The target, a putative mitochondrial transcription termination factor family protein (isoform 2) from Hibiscus syriacus, or possibly one domain of it, had the sequence: MKRCPRLMGYNPCDILSPNINTLLDNGVAKCNIASAICSMPITFVTSPNKFKVKVEEAKEMGFDPSKRMFMVALYAMSMISKPTFKSKVEAFKNFGWTEEDVSGALHRCPKFMLVSEDKSMVMMDFLVNKMGFPSSVIVKRPQVLRGA

The starting design, a 93-residue minibinder, had the sequence: MKEEEEEEEDELLDKFFILAFKLYERNKKNPKNKKKNKKEIKELKKLLIKLFKKADVNDADEYEEIIEDIFKTDDNDEAIKKVLKLGKKLILK

Here is the predicted structure of the unmutated complex.
Amino acid sequence: MKRCPRLMGYNPCDILSPNINTLLDNGVAKCNIASAICSMPITFVTSPNKFKVKVEEAKEMGFDPSKRMFMVALYAMSMISKPTFKSKVEAFKNFGWTEEDVSGALHRCPKFMLVSEDKSMVMMDFLVNKMGFPSSVIVKRPQVLRGA
Amino acid sequence: MKEEEEEEEDELLDKFFILAFKLYERNKKNPKNKKKNKKEIKELKKLLIKLFKKADVNDADEYEEIIEDIFKTDDNDEAIKKVLKLGKKLILK
């Protein structure tokens, strides 16, 4: 019911049904869809064509549609632009992360990409340049970025 | 069994990284205010002890000497450097 204010001018079947069907067609479990509608409803507030593109992008990044993390990944991708995402990826790669490191961190905690680039890079500078850790030290625990 | 220990160690590592970073940022902003960091340094020392016990190192006598030196260090900036140095050694091991 978080969409009640927007329902005054909308038919909910016209907005939610196509995006729900896209998820079902890709093998997303009904329970994971229902959970995402309740907890991350803004993920679904987009055109069907844009939503299909996001679903395909998440699959190309290696997220499994059958897993609960798939909807978290879609949420994170819906909250930042492609240029912003690319800029953050390049910033981590400049600290020495490989493509595999970026993918691994994303699969562990997609929401780490919602942390501002400035905050992420200050933490990375501290870990690598002040403490002397290898840049990969938090690839397995990217949630550390969210705690700063 | 092993998975549960790894998750608890990961939580300790997360707390250590976050607190170490916060202390570093505070010291950078206010390098002369030494009283400001005493509480966090005490907490960082507690996390270090927990990390040491979880590491279950074979050469415990070596680490015991380092830990005693850290607890005898009165200067907060020196204590922070020693805690972070030992923490790094325990984490990278």

The site lay toward the target's C-terminus. It comprised a largely hydrophobic helical stretch (V122, M123, F126, L127, K130 and M131), a loop (G132, F133 and P134), and a further segment of mixed polarity (V137, R141, Q143, V144, G147 and A148). All structures and binding effects described here came from computation, not measurement. The starting design could not be placed on the target with confidence. Each round applied one or more swaps to the working design, meaning the best binder found up to that point.

## Round 1: L13V and I80F

The variant carrying L13V and I80F behaved, in the prediction, as a greatly improved binder. A defined complex emerged, with V13 in the binder's first helix resting against target R141, while F80 in its fourth helix made no lasting contact. The shorter valine may have let the first helix settle beside the arginine, but the two effects could not be separated. Both swaps entered the working design.

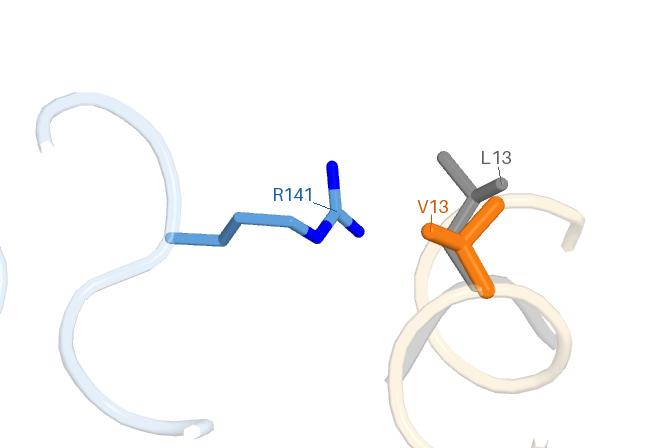
L13V beside target R141, with the old side chain in gray, the new one in orange and the target in blue. Only one of the repeated predictions is pictured each time, with dashes for its possible hydrogen bonds; the text counts only contacts that most of the models share.

## Round 2: D10S and V83I

The binder bearing D10S and V83I was predicted to engage the target more tightly than the working design did. In the first helix, D10 had formed a salt bridge with target R141, whereas S10 hydrogen-bonded to that arginine through its backbone. Position 83, in the fourth helix, stayed off the target. A small polar residue may have suited the approach to R141, although I83 could have helped through the binder's fold. Both were kept.

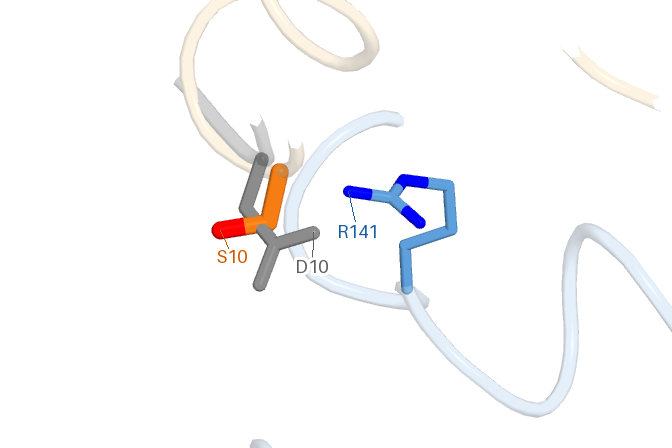
D10S beside target R141.

## Round 3: L84S and L92H

For L84S with L92H, computed binding was down. L84, in the fourth helix, had touched target F126 and M131, but serine reached only M131. In the binder's terminal loop, H92 met target P134 where leucine had met F133. Binder K88 also lost its hydrogen bond to the M131 backbone. Binder F16 and A20 gained contact with M131, and F80 with F126, apparently without making up for the leucines lost from this hydrophobic surface. Neither swap was kept.

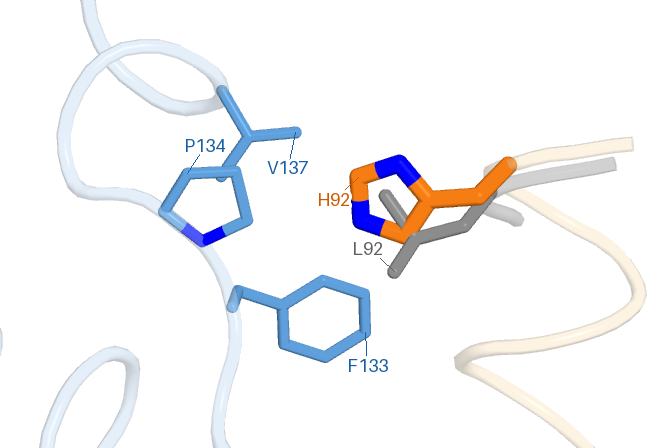
L92H near target F133, P134 and V137.

## Round 4: I18Y and K88S

I18Y and K88S left the binder's modelled hold on the target far looser, and the complex could no longer be placed reliably. I18, in the first helix, had rested on target V144 and G147. K88, in the fourth, had lain along target M131, G132 and F133 and hydrogen-bonded to the M131 backbone. Tyrosine may have been too bulky for the first spot, or serine too short for the second. The pair was discarded.

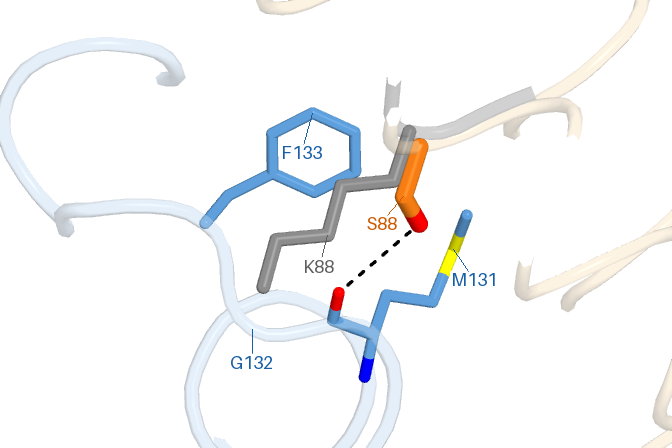
K88S near target M131, G132 and F133.

## Round 5: I91V

With I91V, predicted binding stayed put. Both isoleucine and valine, in the fourth helix, leaned on target F133, suggesting that the extra carbon of isoleucine added little against the ring. The working design retained I91 for this round.

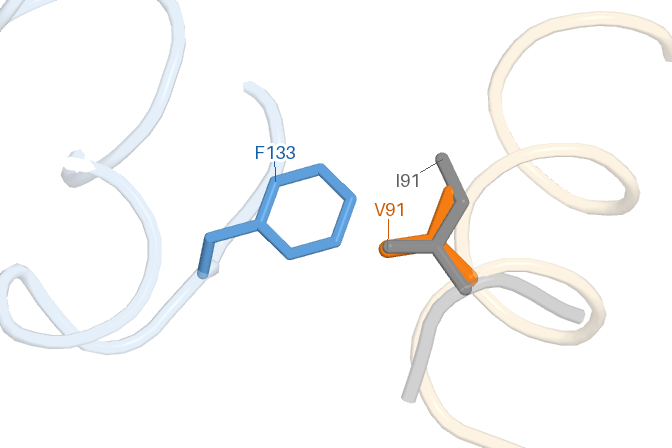
I91V beside target F133.

## Round 6: D14Y, F17Y and L84M

The variant with D14Y, F17Y and L84M was expected to bind far more weakly than the working design. No dependable arrangement of the complex remained. In the first helix, D14 had made a salt bridge with target R141 and a hydrogen bond to Q143, while F17 had nestled among target L127, F133, V137, R141 and V144. L84 had touched F126 and M131. Losing the charge at 14 or pushing a hydroxyl into the mostly nonpolar surroundings of 17 could each have been costly, and the methionine could not be cleared. All were dropped.

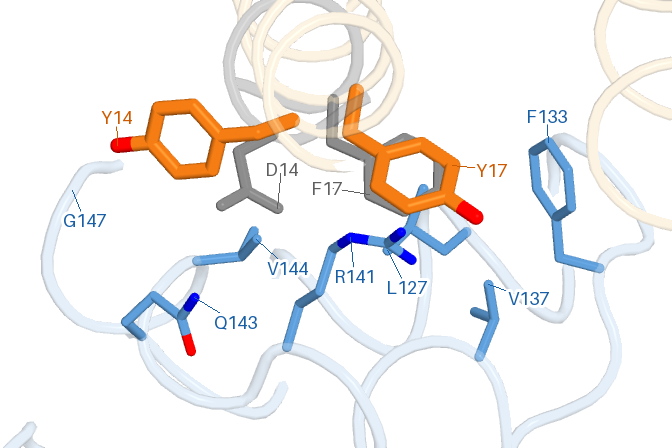
F17Y and D14Y near target L127, F133, V137, R141, Q143, V144 and G147.

## Round 7: F17L, L84R and I91V

The variant combining F17L, L84R and I91V behaved as an improved binder in the model. L17 kept target L127, F133 and V144 but no longer reached V137 or R141. R84 touched M131 without reaching F126, and V91 stayed on F133. Binder F80 now lay against F126, K130 and M131, while K88 lost its hydrogen bond and slipped away from F133.

The smaller leucine may have allowed a seating that brought F80 into play. Since I91V alone had been neutral, the gain more probably came from position 17, position 84 or both. All three swaps were carried forward.

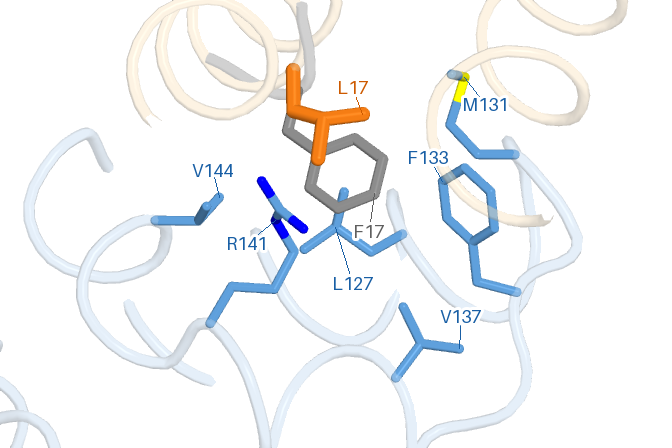
F17L among target L127, M131, F133, V137, R141 and V144.

## Round 8: S10E, I18F and L92E

The binder bearing S10E, I18F and L92E was computed to engage the target far less tightly than the working design did, and its position became uncertain. S10 had hydrogen-bonded to target R141, I18 had covered V144 and G147, and L92 had touched F133. The swaps lengthened the first side chain, enlarged the second and put a charge on the third. Any of these might have disturbed the fit, and none was retained.

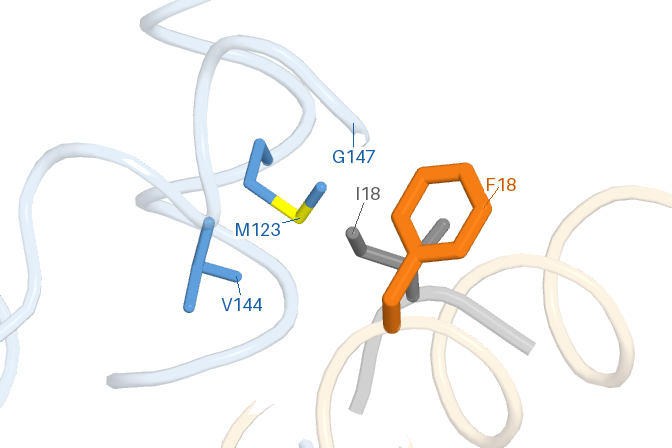
I18F near target M123, V144 and G147.

## Round 9: F52K

For F52K, predicted binding was up. Neither phenylalanine nor lysine at this position in the second helix made sustained contact with the target, so the contacts did not explain the gain. An effect on the binder's own fold or surface charge was possible. K52 joined the working design.

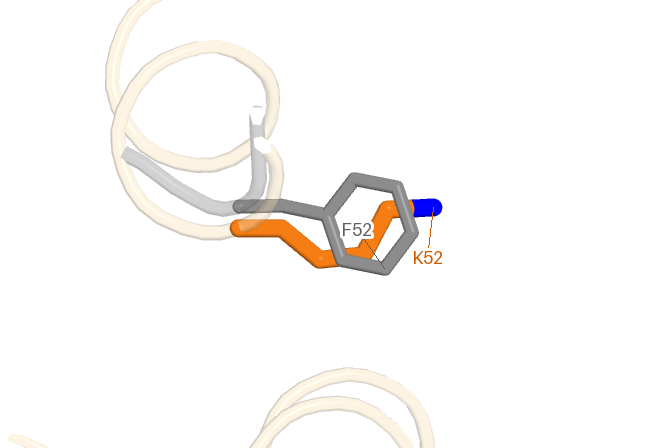
F52K, with no target residue close enough to be drawn.

## Round 10: E6K and K88L

E6K and K88L left the modelled hold on the target about as it was. Position 6, in the first helix, stayed clear of the target with either charge. K88 by now only grazed target M131, G132 and F133, and leucine made firmer contact with F133. That nonpolar pairing brought no net benefit, and the working design was unchanged.

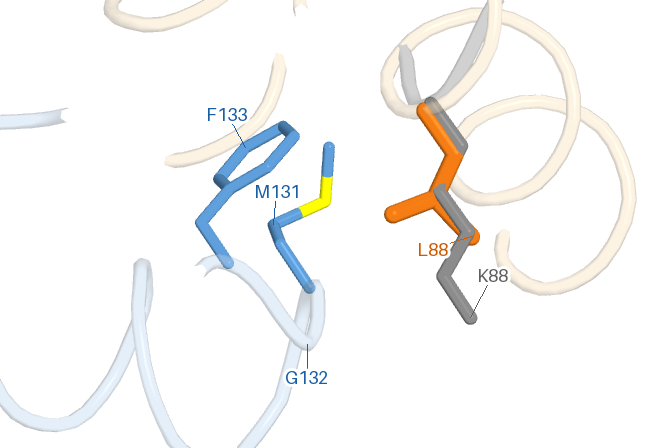
K88L near target M131, G132 and F133.

## Round 11: M1P and L92N

With M1P and L92N, computed binding held roughly steady. The binder's first residue was uninvolved in either form. N92 gave up the leucine's contact with target F133, while neighbouring V91 picked up target V137. Either the leucine was dispensable or the new contact offset its loss. Neither swap was adopted.

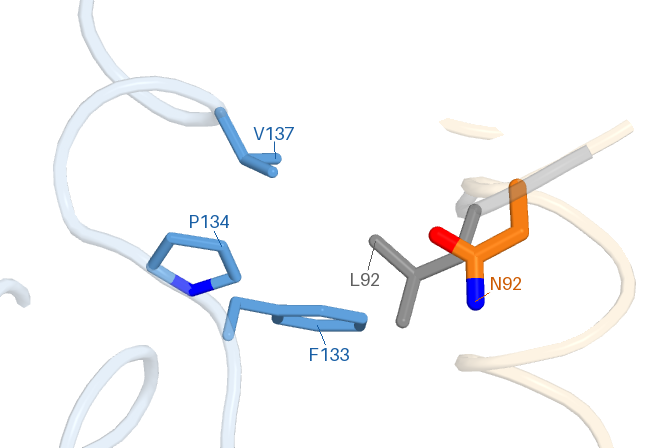
L92N near target F133, P134 and V137.

## Round 12: S10Y and D14Y

The S10Y and D14Y variant was expected to bind far more weakly than the working design. Y10 lay against target R141 without serine's hydrogen bonds. Y14 still touched target Q143 and V144, but the salt bridge to R141 and the hydrogen bond to Q143 were gone, as was the contact between binder V13 and R141. Aromatic bulk seemed a poor substitute for polar pairing at this part of the target. Both swaps were set aside.

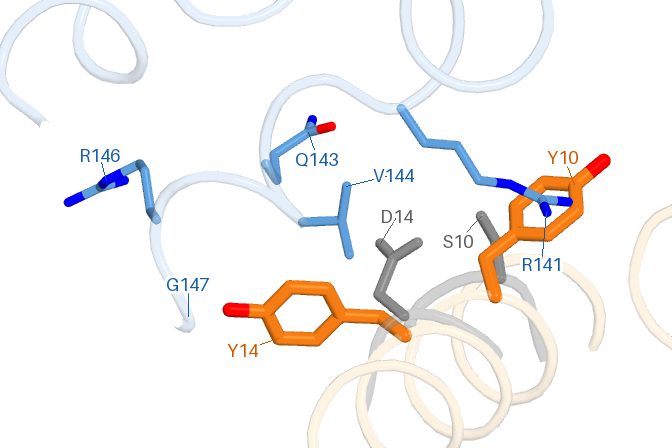
D14Y and S10Y near target R141, Q143, V144, R146 and G147.

## Round 13: L51V and K88L

The variant with L51V and K88L behaved, by prediction, as a binder about equivalent to the working design. Position 51, in the second helix, was off the interface before and after. L88 again met target F133, and binder R84 gained a hydrogen bond to the backbone of target M131. These additions did not register as a gain, and the swaps were not kept.

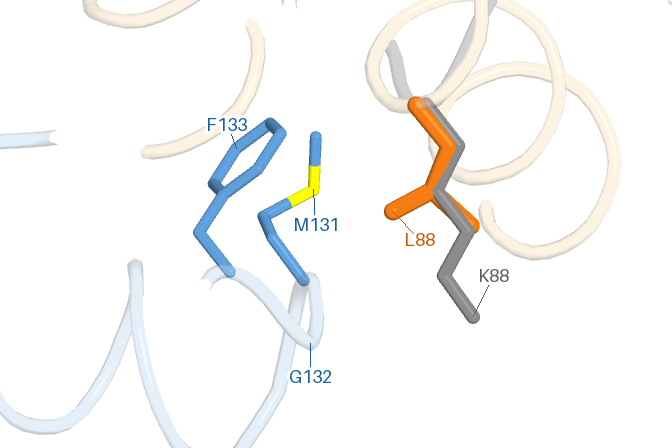
K88L beside target M131, G132 and F133.

## Round 14: D61R

The binder bearing D61R was predicted to engage the target about as tightly as the working design did. Neither residue at this third-helix position held contact with the target, which was consistent with a charge reversal having so little effect. D61 stayed.

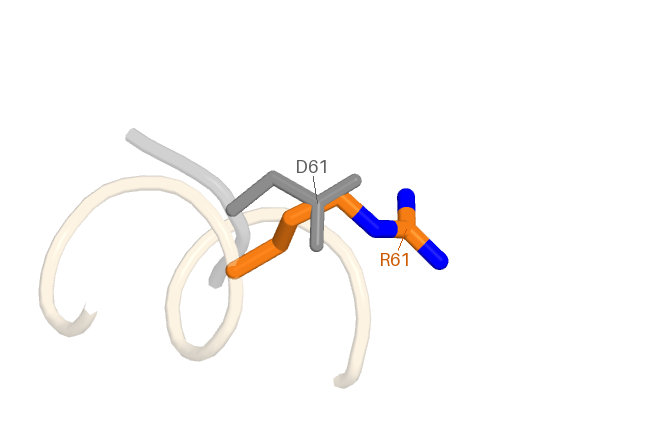
D61R, with no target residue near enough to be shown.

## Round 15: D14N and I18F

For D14N with I18F, modelled binding was down. N14 hydrogen-bonded to target R141 but, being neutral, could not form the salt bridge, and it lost Q143 and V144. F18 kept target G147 and reached M123 at the expense of V144, while binder F21 lost target A148. The missing charge, the larger ring or both may have unseated the first helix. The working design kept D14 and I18.

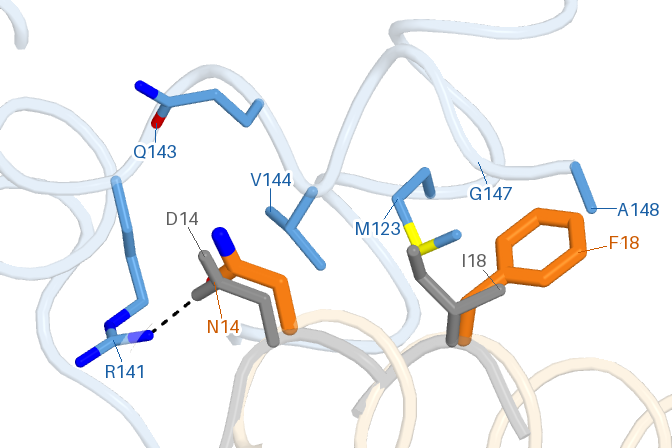
D14N and I18F near target M123, R141, Q143, V144, G147 and A148.

## Round 16: R84D

R84D left the predicted hold on the target far looser. Arginine had rested against target M131, whereas aspartate only brushed it, and a new contact between binder L17 and M131 did not compensate. A short, charged side chain was probably a poor neighbour for methionine, which the long aliphatic stem of arginine could cover. That reading fitted the earlier decline with serine, although serine had not been tested alone. R84 was retained.

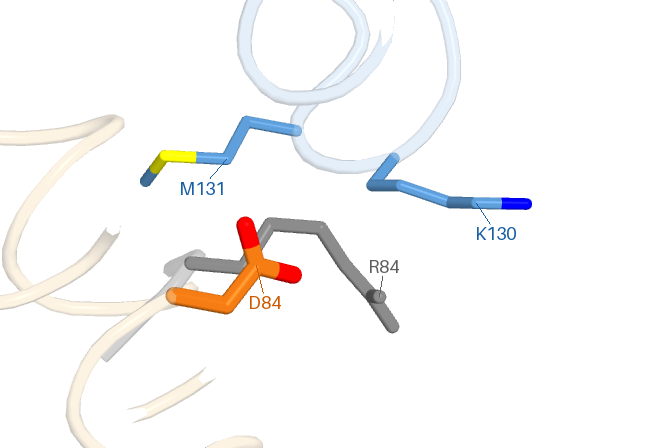
R84D near target K130 and M131.

## Round 17: I18V and E25M

With I18V and E25M, computed binding stayed about level. V18 preserved the contacts with target V144 and G147, suggesting that a compact branched residue sufficed there. Farther along the first helix, M25 settled against target V122, which glutamate had only skimmed, but the pair yielded no net gain and was not adopted.

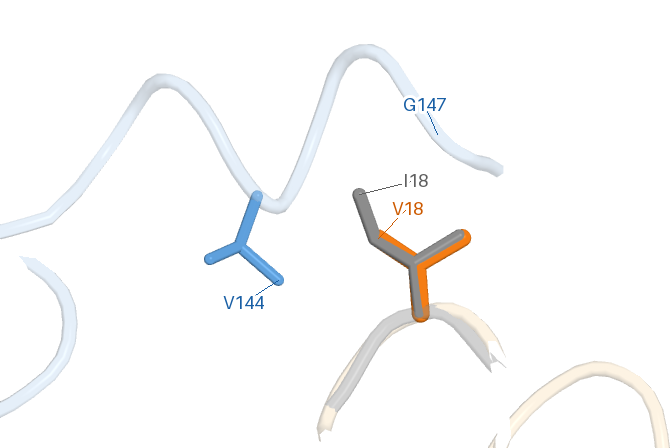
I18V beside target V144 and G147.

## Round 18: K88L

The variant with K88L alone was expected to bind about as tightly as the working design. Leucine once more replaced lysine's glancing contacts with a closer one to target F133. Tested in isolation, the swap showed that this contact added little to the prediction, and K88 remained.

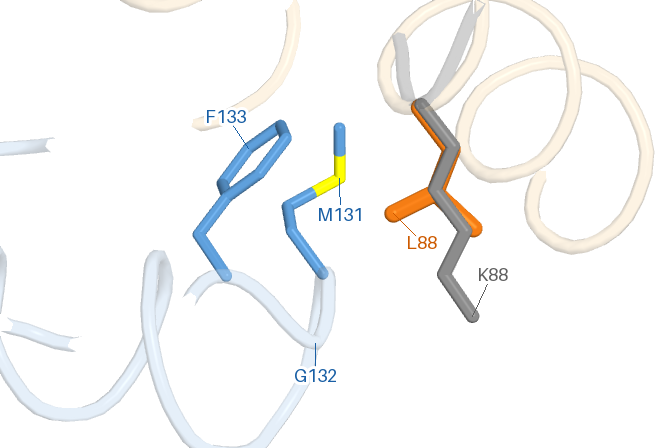
K88L alongside target M131, G132 and F133.

## What the target favored

The best design overall was the one reached in round 9, with the sequence: MKEEEEEEESELVDKFLILAFKLYERNKKNPKNKKKNKKEIKELKKLLIKLKKKADVNDADEYEEIIEDIFKTDDNDEAFKKIRKLGKKLVLK

It carried D10S, L13V, F17L, F52K, I80F, V83I, L84R and I91V. Its interface was modelled with confidence, and its predicted binding was far better than that of the starting design.

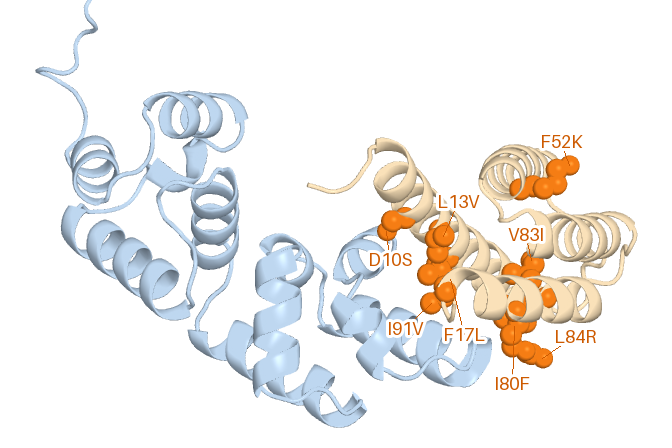
The whole final complex, with the target in pale blue, the binder in pale orange and the side chains that differ from the start as orange spheres.

The binder's first and fourth helices carried the interface. At the polar end of the site, the predictions favored a small hydrogen-bonding residue at binder position 10, valine at 13 and aspartate at 14, all gathered around target R141, with D14 also bonding to Q143. Beside them, they favored aliphatic side chains: leucine at 17 against target L127, F133 and V144, and isoleucine or valine at 18 against V144 and G147.

Binder A20, F21, Y24 and F80 covered target F126, with F21 extending to V122, M123 and A148, Y24 to K130, and F80 to K130 and M131. The first three were never varied, so their importance rested on contacts alone. Target M131 was best served by the long side chain of R84, and F133 was met by V91 and L92, although the former could be isoleucine and the latter tolerated asparagine. Extra nonpolar contact at 25 or 88 brought no evident benefit, while K52 helped from outside the interface.

The predictions most clearly disfavored aspartate at 84. They also went against every variant that removed the charge at 14, put glutamate or tyrosine at 10, or placed an aromatic ring at 18, although those swaps were only tested in combination. Overall, they favored a binder that paired compact polar residues with target R141 and Q143 and covered the adjoining hydrophobic surface without crowding V144 and G147.